Notes on a designed minibinder against 4a-hydroxytetrahydrobiopterin dehydratase

Our target is 4a-hydroxytetrahydrobiopterin dehydratase from Flavobacteriales, an enzyme that helps regenerate the tetrahydrobiopterin cofactor. The sequence may be one domain of the full protein. Everything below, structures and outcomes alike, is what a structure prediction model expects; none of it is measured, and real binding may differ.

Target sequence: MSTSKGWSEEQGRLRKELNFKNFEMAVDYINKVAQLAEQHNHHPKIINTYNQVNLELWTHDENAITELDWKLAKAIDELDVNFE

The site combines a helical face, a loop and a strand. The helical face runs from Phe23 to Glu38, with greasy spots at Phe23, Val27, Ile30 and Ala34 and acidic ones at Glu24, Asp28 and Glu38. The loop carries Asn41, His43 and Pro44. The strand runs from Lys45 to Thr49, with Tyr50 just beyond it.

The binder is a minibinder of 93 residues.

Starting design: GPPEVEVEFDFSKATAEFGKKIIEVFAADGFDVKTIKKILKLVLDADKVKLYKLKDGSFILIATKGDITRKYTIRFDKNGYPTIILEIKKNSQ

In its modelled complex, the binder's strand 5 lies along the target strand, with backbone hydrogen bonds from Pro82, Ile84 and Leu86 to the target's Tyr50, Asn48 and Ile46. The binder's helix 2 offers Lys38, Lys41 and Leu42 to the target's helical face, and Ile68 and Arg70 on strand 4 meet Glu38. Each candidate below mutates the template, meaning the best design so far. Try to guess each result before reading on.

The first candidate carries I62L, on the binder's strand 3. Ile62 has no steady contact with the target. Annotation for the binder: I62L is predicted to make it bind the target no differently, so the template stays as it is. Leu62 makes no steady contact either. The likely reason is that one greasy side chain replaces another of the same size, away from the target.

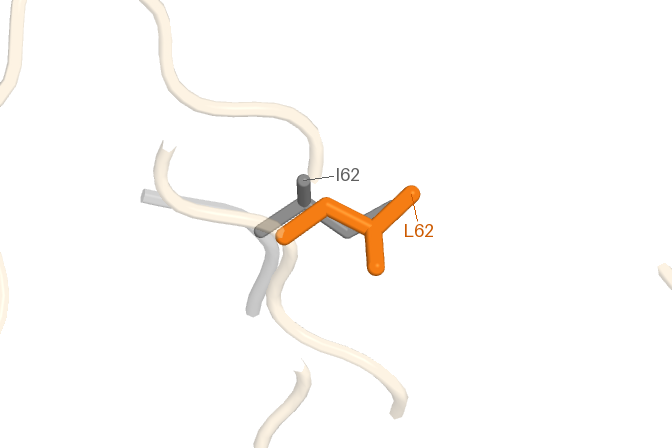
Close-up of I62L, with the old side chain gray and the new one orange; no target residue is close enough to be drawn. In every panel, a dashed line is a polar contact in that particular model; the discussion ignores those that don't recur across predictions.

The next candidate carries K90R, near the end of the binder's strand 5, where Lys90 only grazes the target's Asn41 and His43. As long as K90R is included, the binder is expected to outbind the running best, and it becomes the template. Arg90 hydrogen-bonds to Asn41 and to the backbone of Glu38, and it rests against Asn41. Arginine's larger polar group can make several hydrogen bonds at once, which probably helps here.

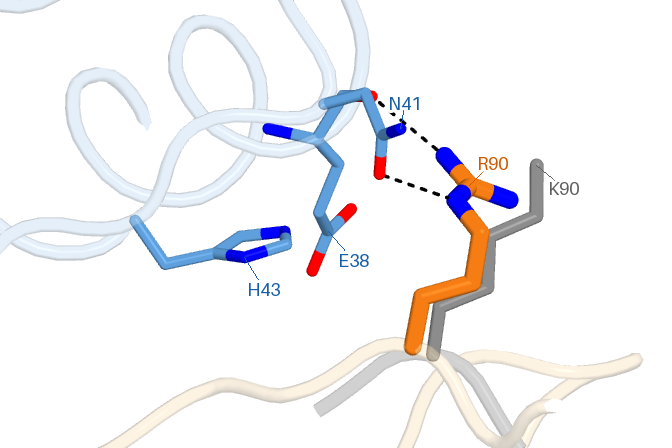
Close-up of K90R, with the target's Glu38, Asn41 and His43.

Now three mutations together: R70V, I88W and R90N. In the template, Arg70 bonds to the target's Asn31 and forms a salt bridge with Glu38, Ile88 packs against Ala34 and His43, and Arg90 holds Asn41 and Glu38. Scored the triple variant; predicted verdict: strongly detrimental. The template stays. Trp88 reaches Ala34, His43, Pro44 and Ile46, and the binder's Glu87 pairs with Lys45, but Val70 and Asn90 make no steady contact. Losing two arginines near an acidic residue plausibly outweighs the gains, though the three effects can't be separated.

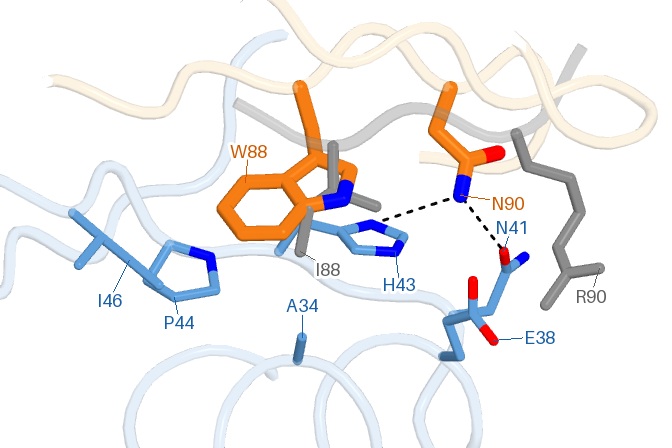
Close-up of I88W and R90N, with the target's Ala34, Glu38, Asn41, His43, Pro44 and Ile46.

The next candidate combines L86F, K89R and R90F on strand 5. Leu86 packs on the target's Ile46 and pairs with it through the backbone, Lys89 brushes His43, and Arg90 makes the bonds just described. Annotation for the binder: this trio is predicted to make it bind the target much worse, and the template is kept. The model no longer places the binder with confidence, so there are no new contacts to read. Phe90 cannot replace arginine's charge, but the share of each mutation is unknown.

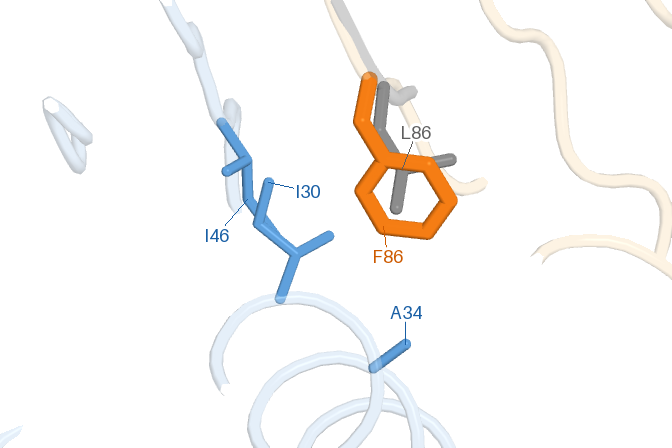
Close-up of L86F, with the target's Ile30, Ala34 and Ile46.

Y81N comes next, at the start of strand 5, where Tyr81 packs on the target's Tyr50. As long as Y81N is included, the binder is expected to underperform the running best, so the template stands. Asn81 still touches Tyr50, while Arg70 loses its hydrogen bond to Asn31. A small polar side chain probably makes a poorer partner for an aromatic ring than tyrosine does.

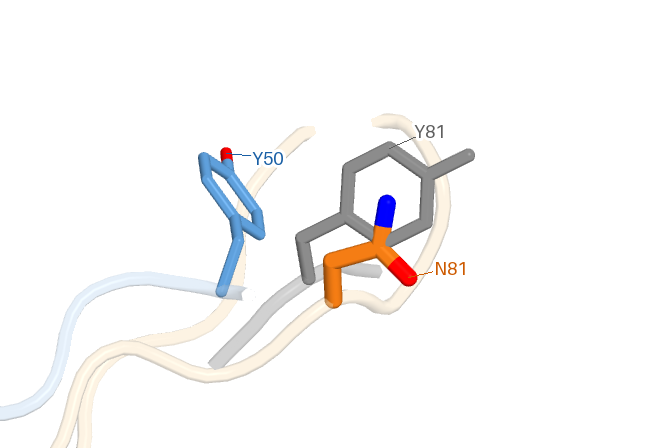
Close-up of Y81N, with the target's Tyr50.

Another triple follows: L42I on helix 2, with I84D and K89H on strand 5. Leu42 packs on the target's Val27 and Asn31, Ile84 packs on Phe23 and pairs with Asn48 through the backbone, and Lys89 brushes His43. Scored the triple variant; predicted verdict: strongly detrimental, with the template unchanged. The binder has no reliable placement in the model. A negative charge beside Phe23 is a plausible cause, though the other two mutations may contribute.

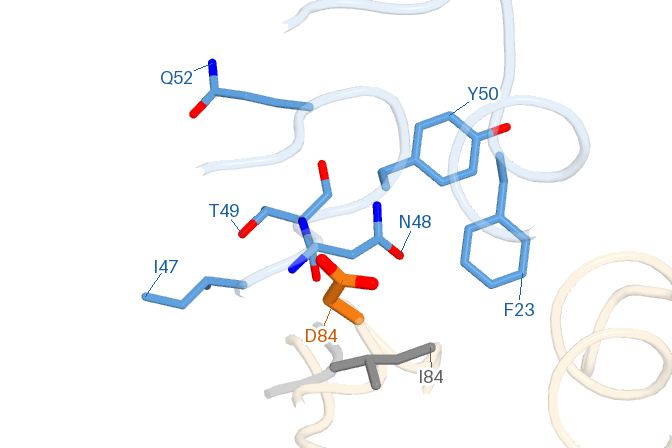
Close-up of I84D, the variant laid onto the earlier design's pose, with the target's Phe23, Ile47, Asn48, Thr49, Tyr50 and Gln52.

K38W sits on helix 2. Lys38 rests against the target's Phe23, Glu24 and Val27 and forms a salt bridge with Asp28. Annotation for the binder: K38W is predicted to make it bind the target worse, and the template stays. Trp38 keeps Phe23 and Glu24 but not Val27 or Asp28. The binder's Lys41 now pairs with Asp28, and Arg70 loses its bond to Asn31. The bulky, uncharged ring probably suits this partly acidic patch poorly.

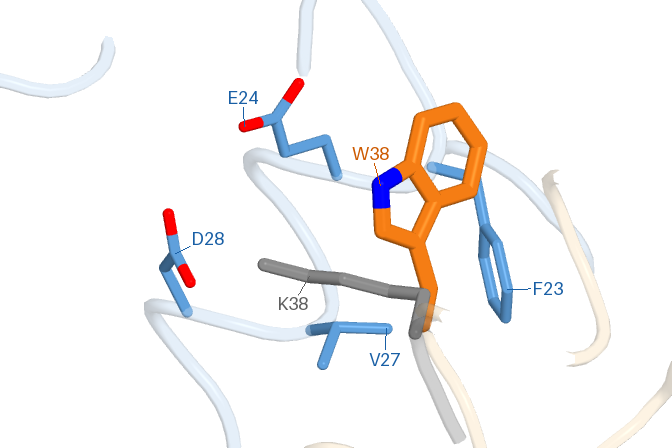
Close-up of K38W, with the target's Phe23, Glu24, Val27 and Asp28.

R70F tests strand 4, where Arg70 bonds to the target's Asn31 and forms a salt bridge with Glu38. As long as R70F is included, the binder is expected to underperform the running best, so it is set aside. Phe70 makes only slight contact with Glu38, and helix 2 shifts its contacts: Lys38 gives up Phe23 and Val27, and Leu42 trades Val27 for Ala34. The simplest inference is that a greasy ring cannot answer Glu38's charge.

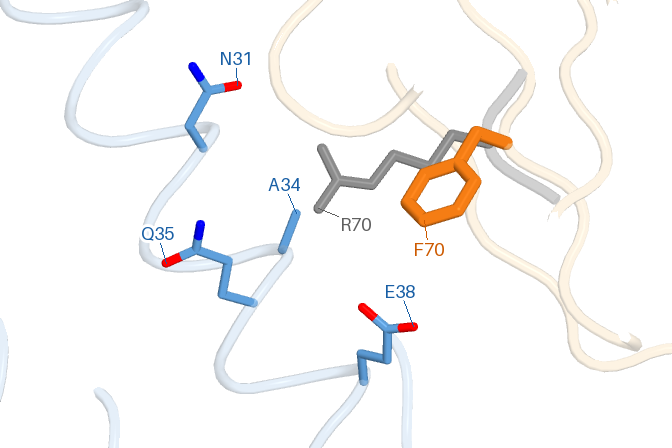
Close-up of R70F, with the target's Asn31, Ala34, Gln35 and Glu38.

I68R is also on strand 4, where Ile68 packs on the target's Glu38. Scored the I68R variant; predicted verdict: detrimental, and the template is unchanged. Arg68 still lies against Glu38, but no salt bridge appears, and Lys38 and Arg70 lose contacts with Val27, Asp28 and Asn31. Opposite charges might have suggested a gain; perhaps Arg70 already meets that need, but the contacts don't settle it.

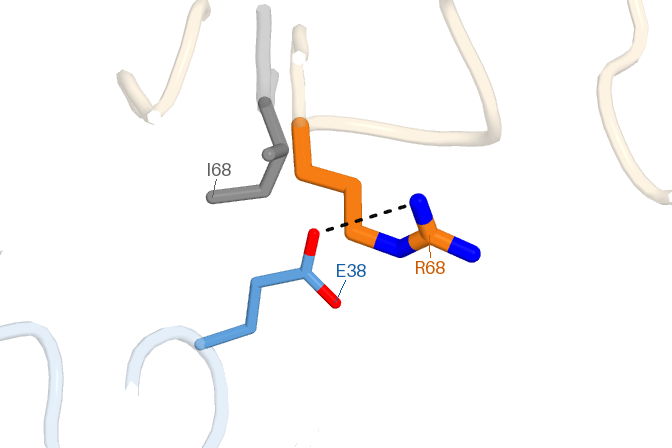
Close-up of I68R, with the target's Glu38.

R90D returns to position 90, where Arg90 hydrogen-bonds to the target's Asn41 and to the backbone of Glu38. Annotation for the binder: R90D is predicted to make it bind the target worse, and Arg90 stays in the template. Asp90 only skims Asn41 and His43, although Leu42 gains Ile30. The shorter side chain loses the hydrogen bonds, and its negative charge near Glu38 probably doesn't help.

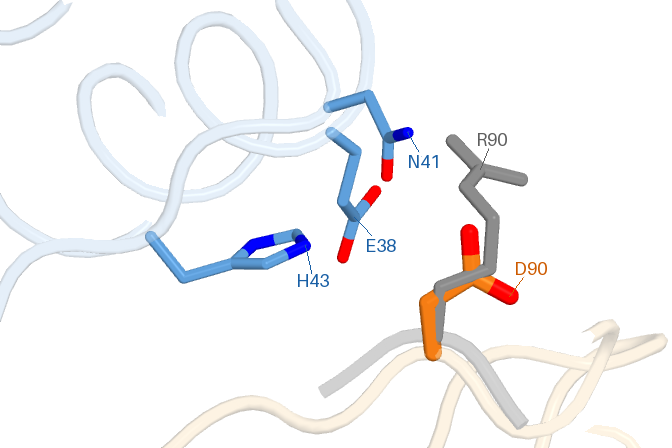
Close-up of R90D, with the target's Glu38, Asn41 and His43.

L86S is a single mutation in the middle of strand 5, where Leu86 packs on the target's Ile46 and pairs with its backbone. As long as L86S is included, the binder is expected to underperform the running best by a wide margin, and the template stands. The model loses its confident placement of the binder. Serine is small and polar, so the likely loss is greasy contact with Ile46.

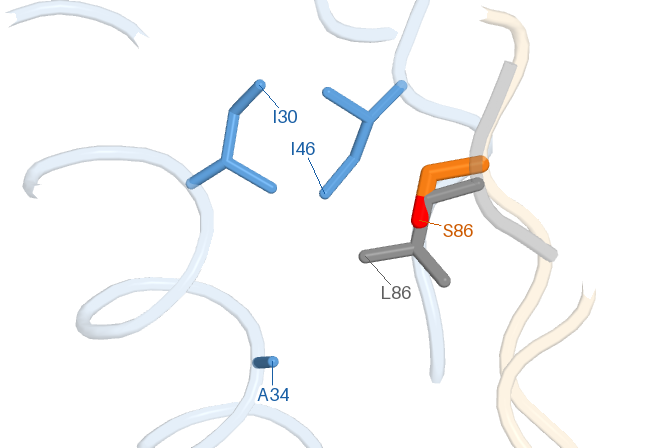
Close-up of L86S, with the target's Ile30, Ala34 and Ile46.

The next candidate joins L86S with K89R and R90M. The old residues are Leu86 on the target's Ile46, Lys89 brushing His43, and Arg90 bonded to Asn41 and Glu38. Scored the triple variant; predicted verdict: strongly detrimental, with no change to the template. Again no trustworthy interface forms. L86S alone has a similar effect, so it could account for this result, and nothing here isolates the other two.

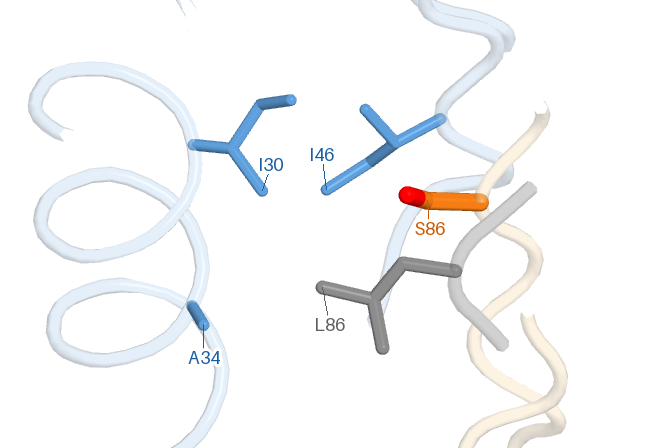
Close-up of L86S, with the target's Ile30, Ala34 and Ile46.

P82G is on strand 5, where Pro82 packs on the target's Phe23 and shares a backbone hydrogen bond with Tyr50. Annotation for the binder: P82G is predicted to make it bind the target much worse, so proline stays. The binder's placement becomes unreliable. Glycine has no side chain to cover Phe23 and is more flexible than proline, and either could matter.

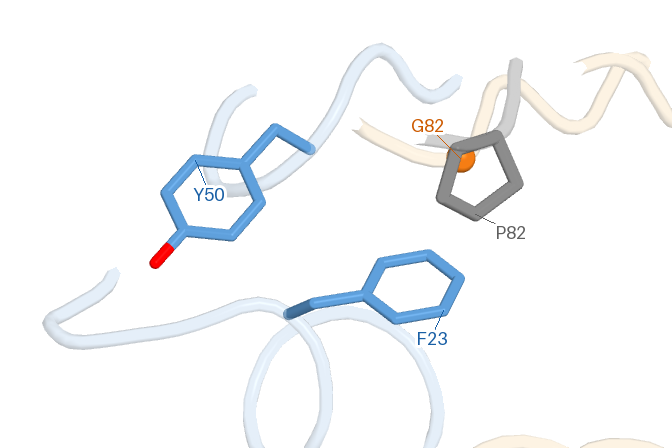
Close-up of P82G, with the target's Phe23 and Tyr50.

Three mutations now fall along strand 5: Y81I, I84S and L86F. The old residues pack on the target's Tyr50, Phe23 and Ile46 respectively. As long as this trio is included, the binder is expected to fall far behind the running best, and the template is kept. No dependable interface remains in the model. Polar Ser84 is a poor match for Phe23, but the trio hides which change matters most.

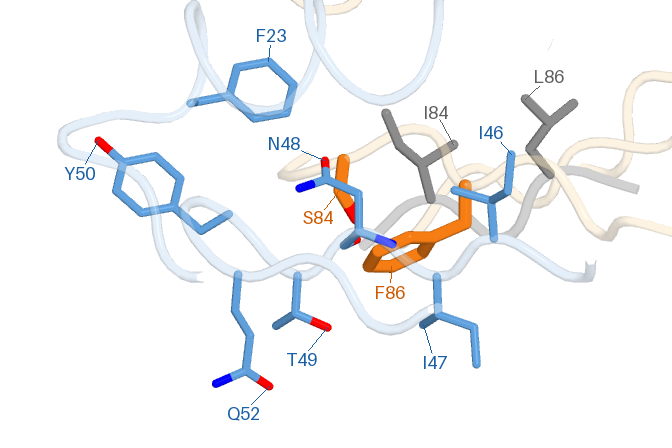
Close-up of L86F and I84S, the variant laid onto the earlier design's pose, with the target's Phe23, Ile46, Ile47, Asn48, Thr49, Tyr50 and Gln52.

The next candidate combines T35N on helix 2 with I84M and L86F on strand 5. Thr35 and Ile84 both pack on the target's Phe23, and Leu86 packs on Ile46. Scored the triple variant; predicted verdict: strongly detrimental, and the template holds. This time the contacts are readable: Met84 keeps Phe23, Phe86 adds Ile30 and Ala34, and both backbone pairings survive. Asn35 merely grazes Phe23, and Lys38 loses Val27 and Asp28. These modest losses don't explain so large a drop.

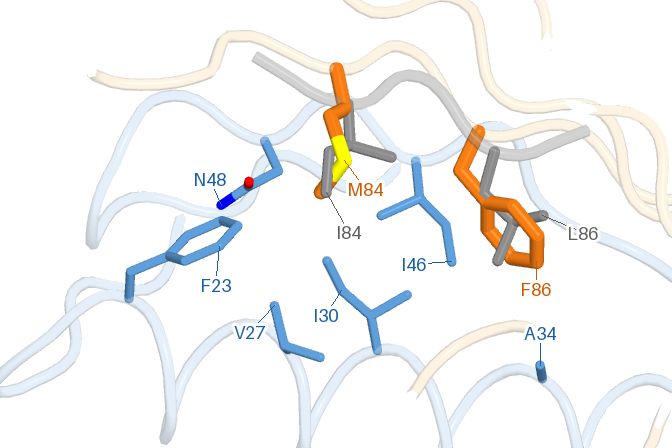
Close-up of I84M and L86F, with the target's Phe23, Val27, Ile30, Ala34, Ile46 and Asn48.

I84F tests position 84 alone, where Ile84 packs on the target's Phe23 and pairs with Asn48 through the backbone. Annotation for the binder: I84F is predicted to make it bind the target much worse, and isoleucine stays. The model finds no settled arrangement. Phenylalanine is greasy too, so its larger size is the likelier problem.

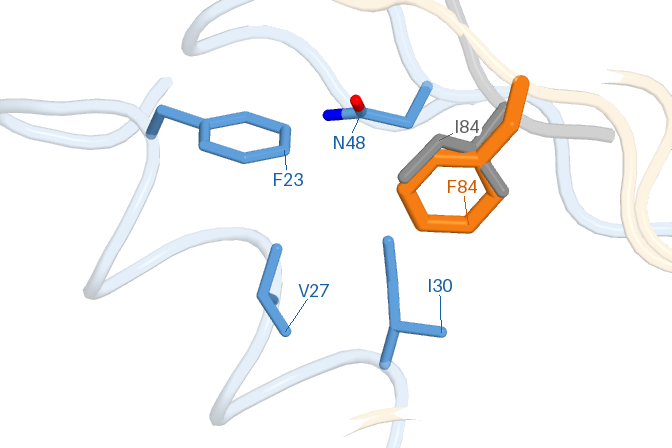
Close-up of I84F, with the target's Phe23, Val27, Ile30 and Asn48.

K38N revisits helix 2, where Lys38 touches the target's Phe23, Glu24 and Val27 and pairs with Asp28. As long as K38N is included, the binder is expected to outbind the running best, so Asn38 joins Arg90 in the template. Asn38 keeps Phe23 and Glu24, while the binder's Lys41 pairs with Glu24 and Leu42 gains Ile30. A small polar side chain may suit this spot better than a bulky ring, but its advantage over lysine is not obvious from its own contacts.

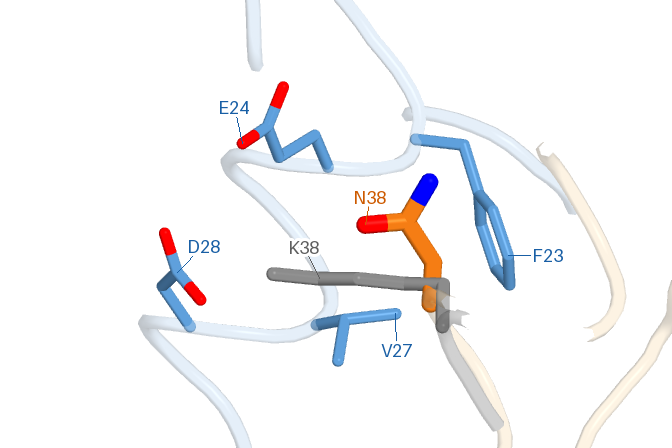
Close-up of K38N, with the target's Phe23, Glu24, Val27 and Asp28.

The last candidate combines I36V on helix 2, K65R on strand 3 and I88M on strand 5. Ile36 and Lys65 have no steady target contact, and Ile88 packs on the target's Ala34. Scored the triple variant; predicted verdict: beneficial, and all three mutations enter the template. Val36 still touches nothing on the target, Arg65 forms a salt bridge with Glu38, and Met88 reaches Ala34, Glu38 and His43. The added charge pairing and the longer greasy side chain plausibly help, but the credit can't be divided.

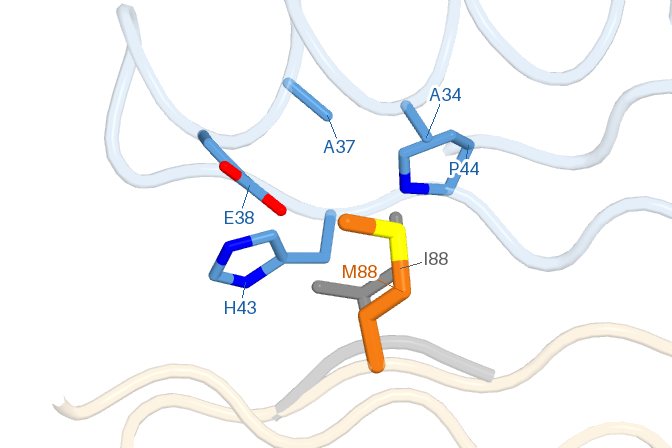
Close-up of I88M, with the target's Ala34, Ala37, Glu38, His43 and Pro44.

This last template is the overall best. It carries I36V, K38N, K65R, I88M and K90R, and it is predicted to bind far better than the starting design, with a confidently modelled interface.

Final design: GPPEVEVEFDFSKATAEFGKKIIEVFAADGFDVKTVKNILKLVLDADKVKLYKLKDGSFILIATRGDITRKYTIRFDKNGYPTIILEMKRNSQ

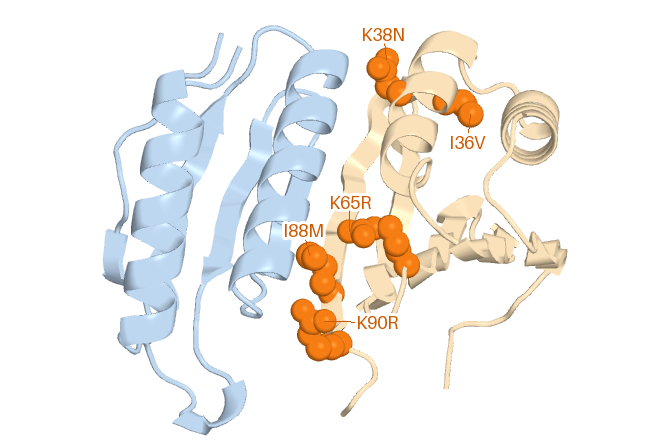
The whole final complex, target pale blue and binder pale orange, with the side chains that differ from the start as orange spheres.

What does this target want from a binder, as far as the predictions go? First, a well-fitted strand 5 along the target strand. They favor isoleucine at 84, against Phe23: phenylalanine alone is strongly disfavored, and aspartate, serine and methionine appear only in combinations that fare badly. They favor leucine at 86, against Ile46. Serine there is costly on its own, while phenylalanine is tested only in company. Proline at 82 is preferred to glycine, and tyrosine at 81 to asparagine, facing Tyr50.

Second, the predictions favor positive charge around Glu38. Arg70 is better kept than swapped for phenylalanine, and Arg90 is favored over both lysine and aspartate. Arg65 may add to this, though it arrives with two other mutations. More charge is not always better, since Ile68 is preferred to arginine.

Third, on helix 2, a small polar asparagine at 38 is favored over lysine, and tryptophan does worse than lysine. Lys41 supplies charge for Glu24 and Asp28, and Leu42 covers Val27 and Ile30, though neither role is tested alone. At position 88, methionine looks promising and tryptophan doubtful, but both come only in combinations. In short, the predictions advise against bulk or polarity at 84, polarity at 86 and negative charge at 90, and they warn that added contacts alone don't guarantee a better design.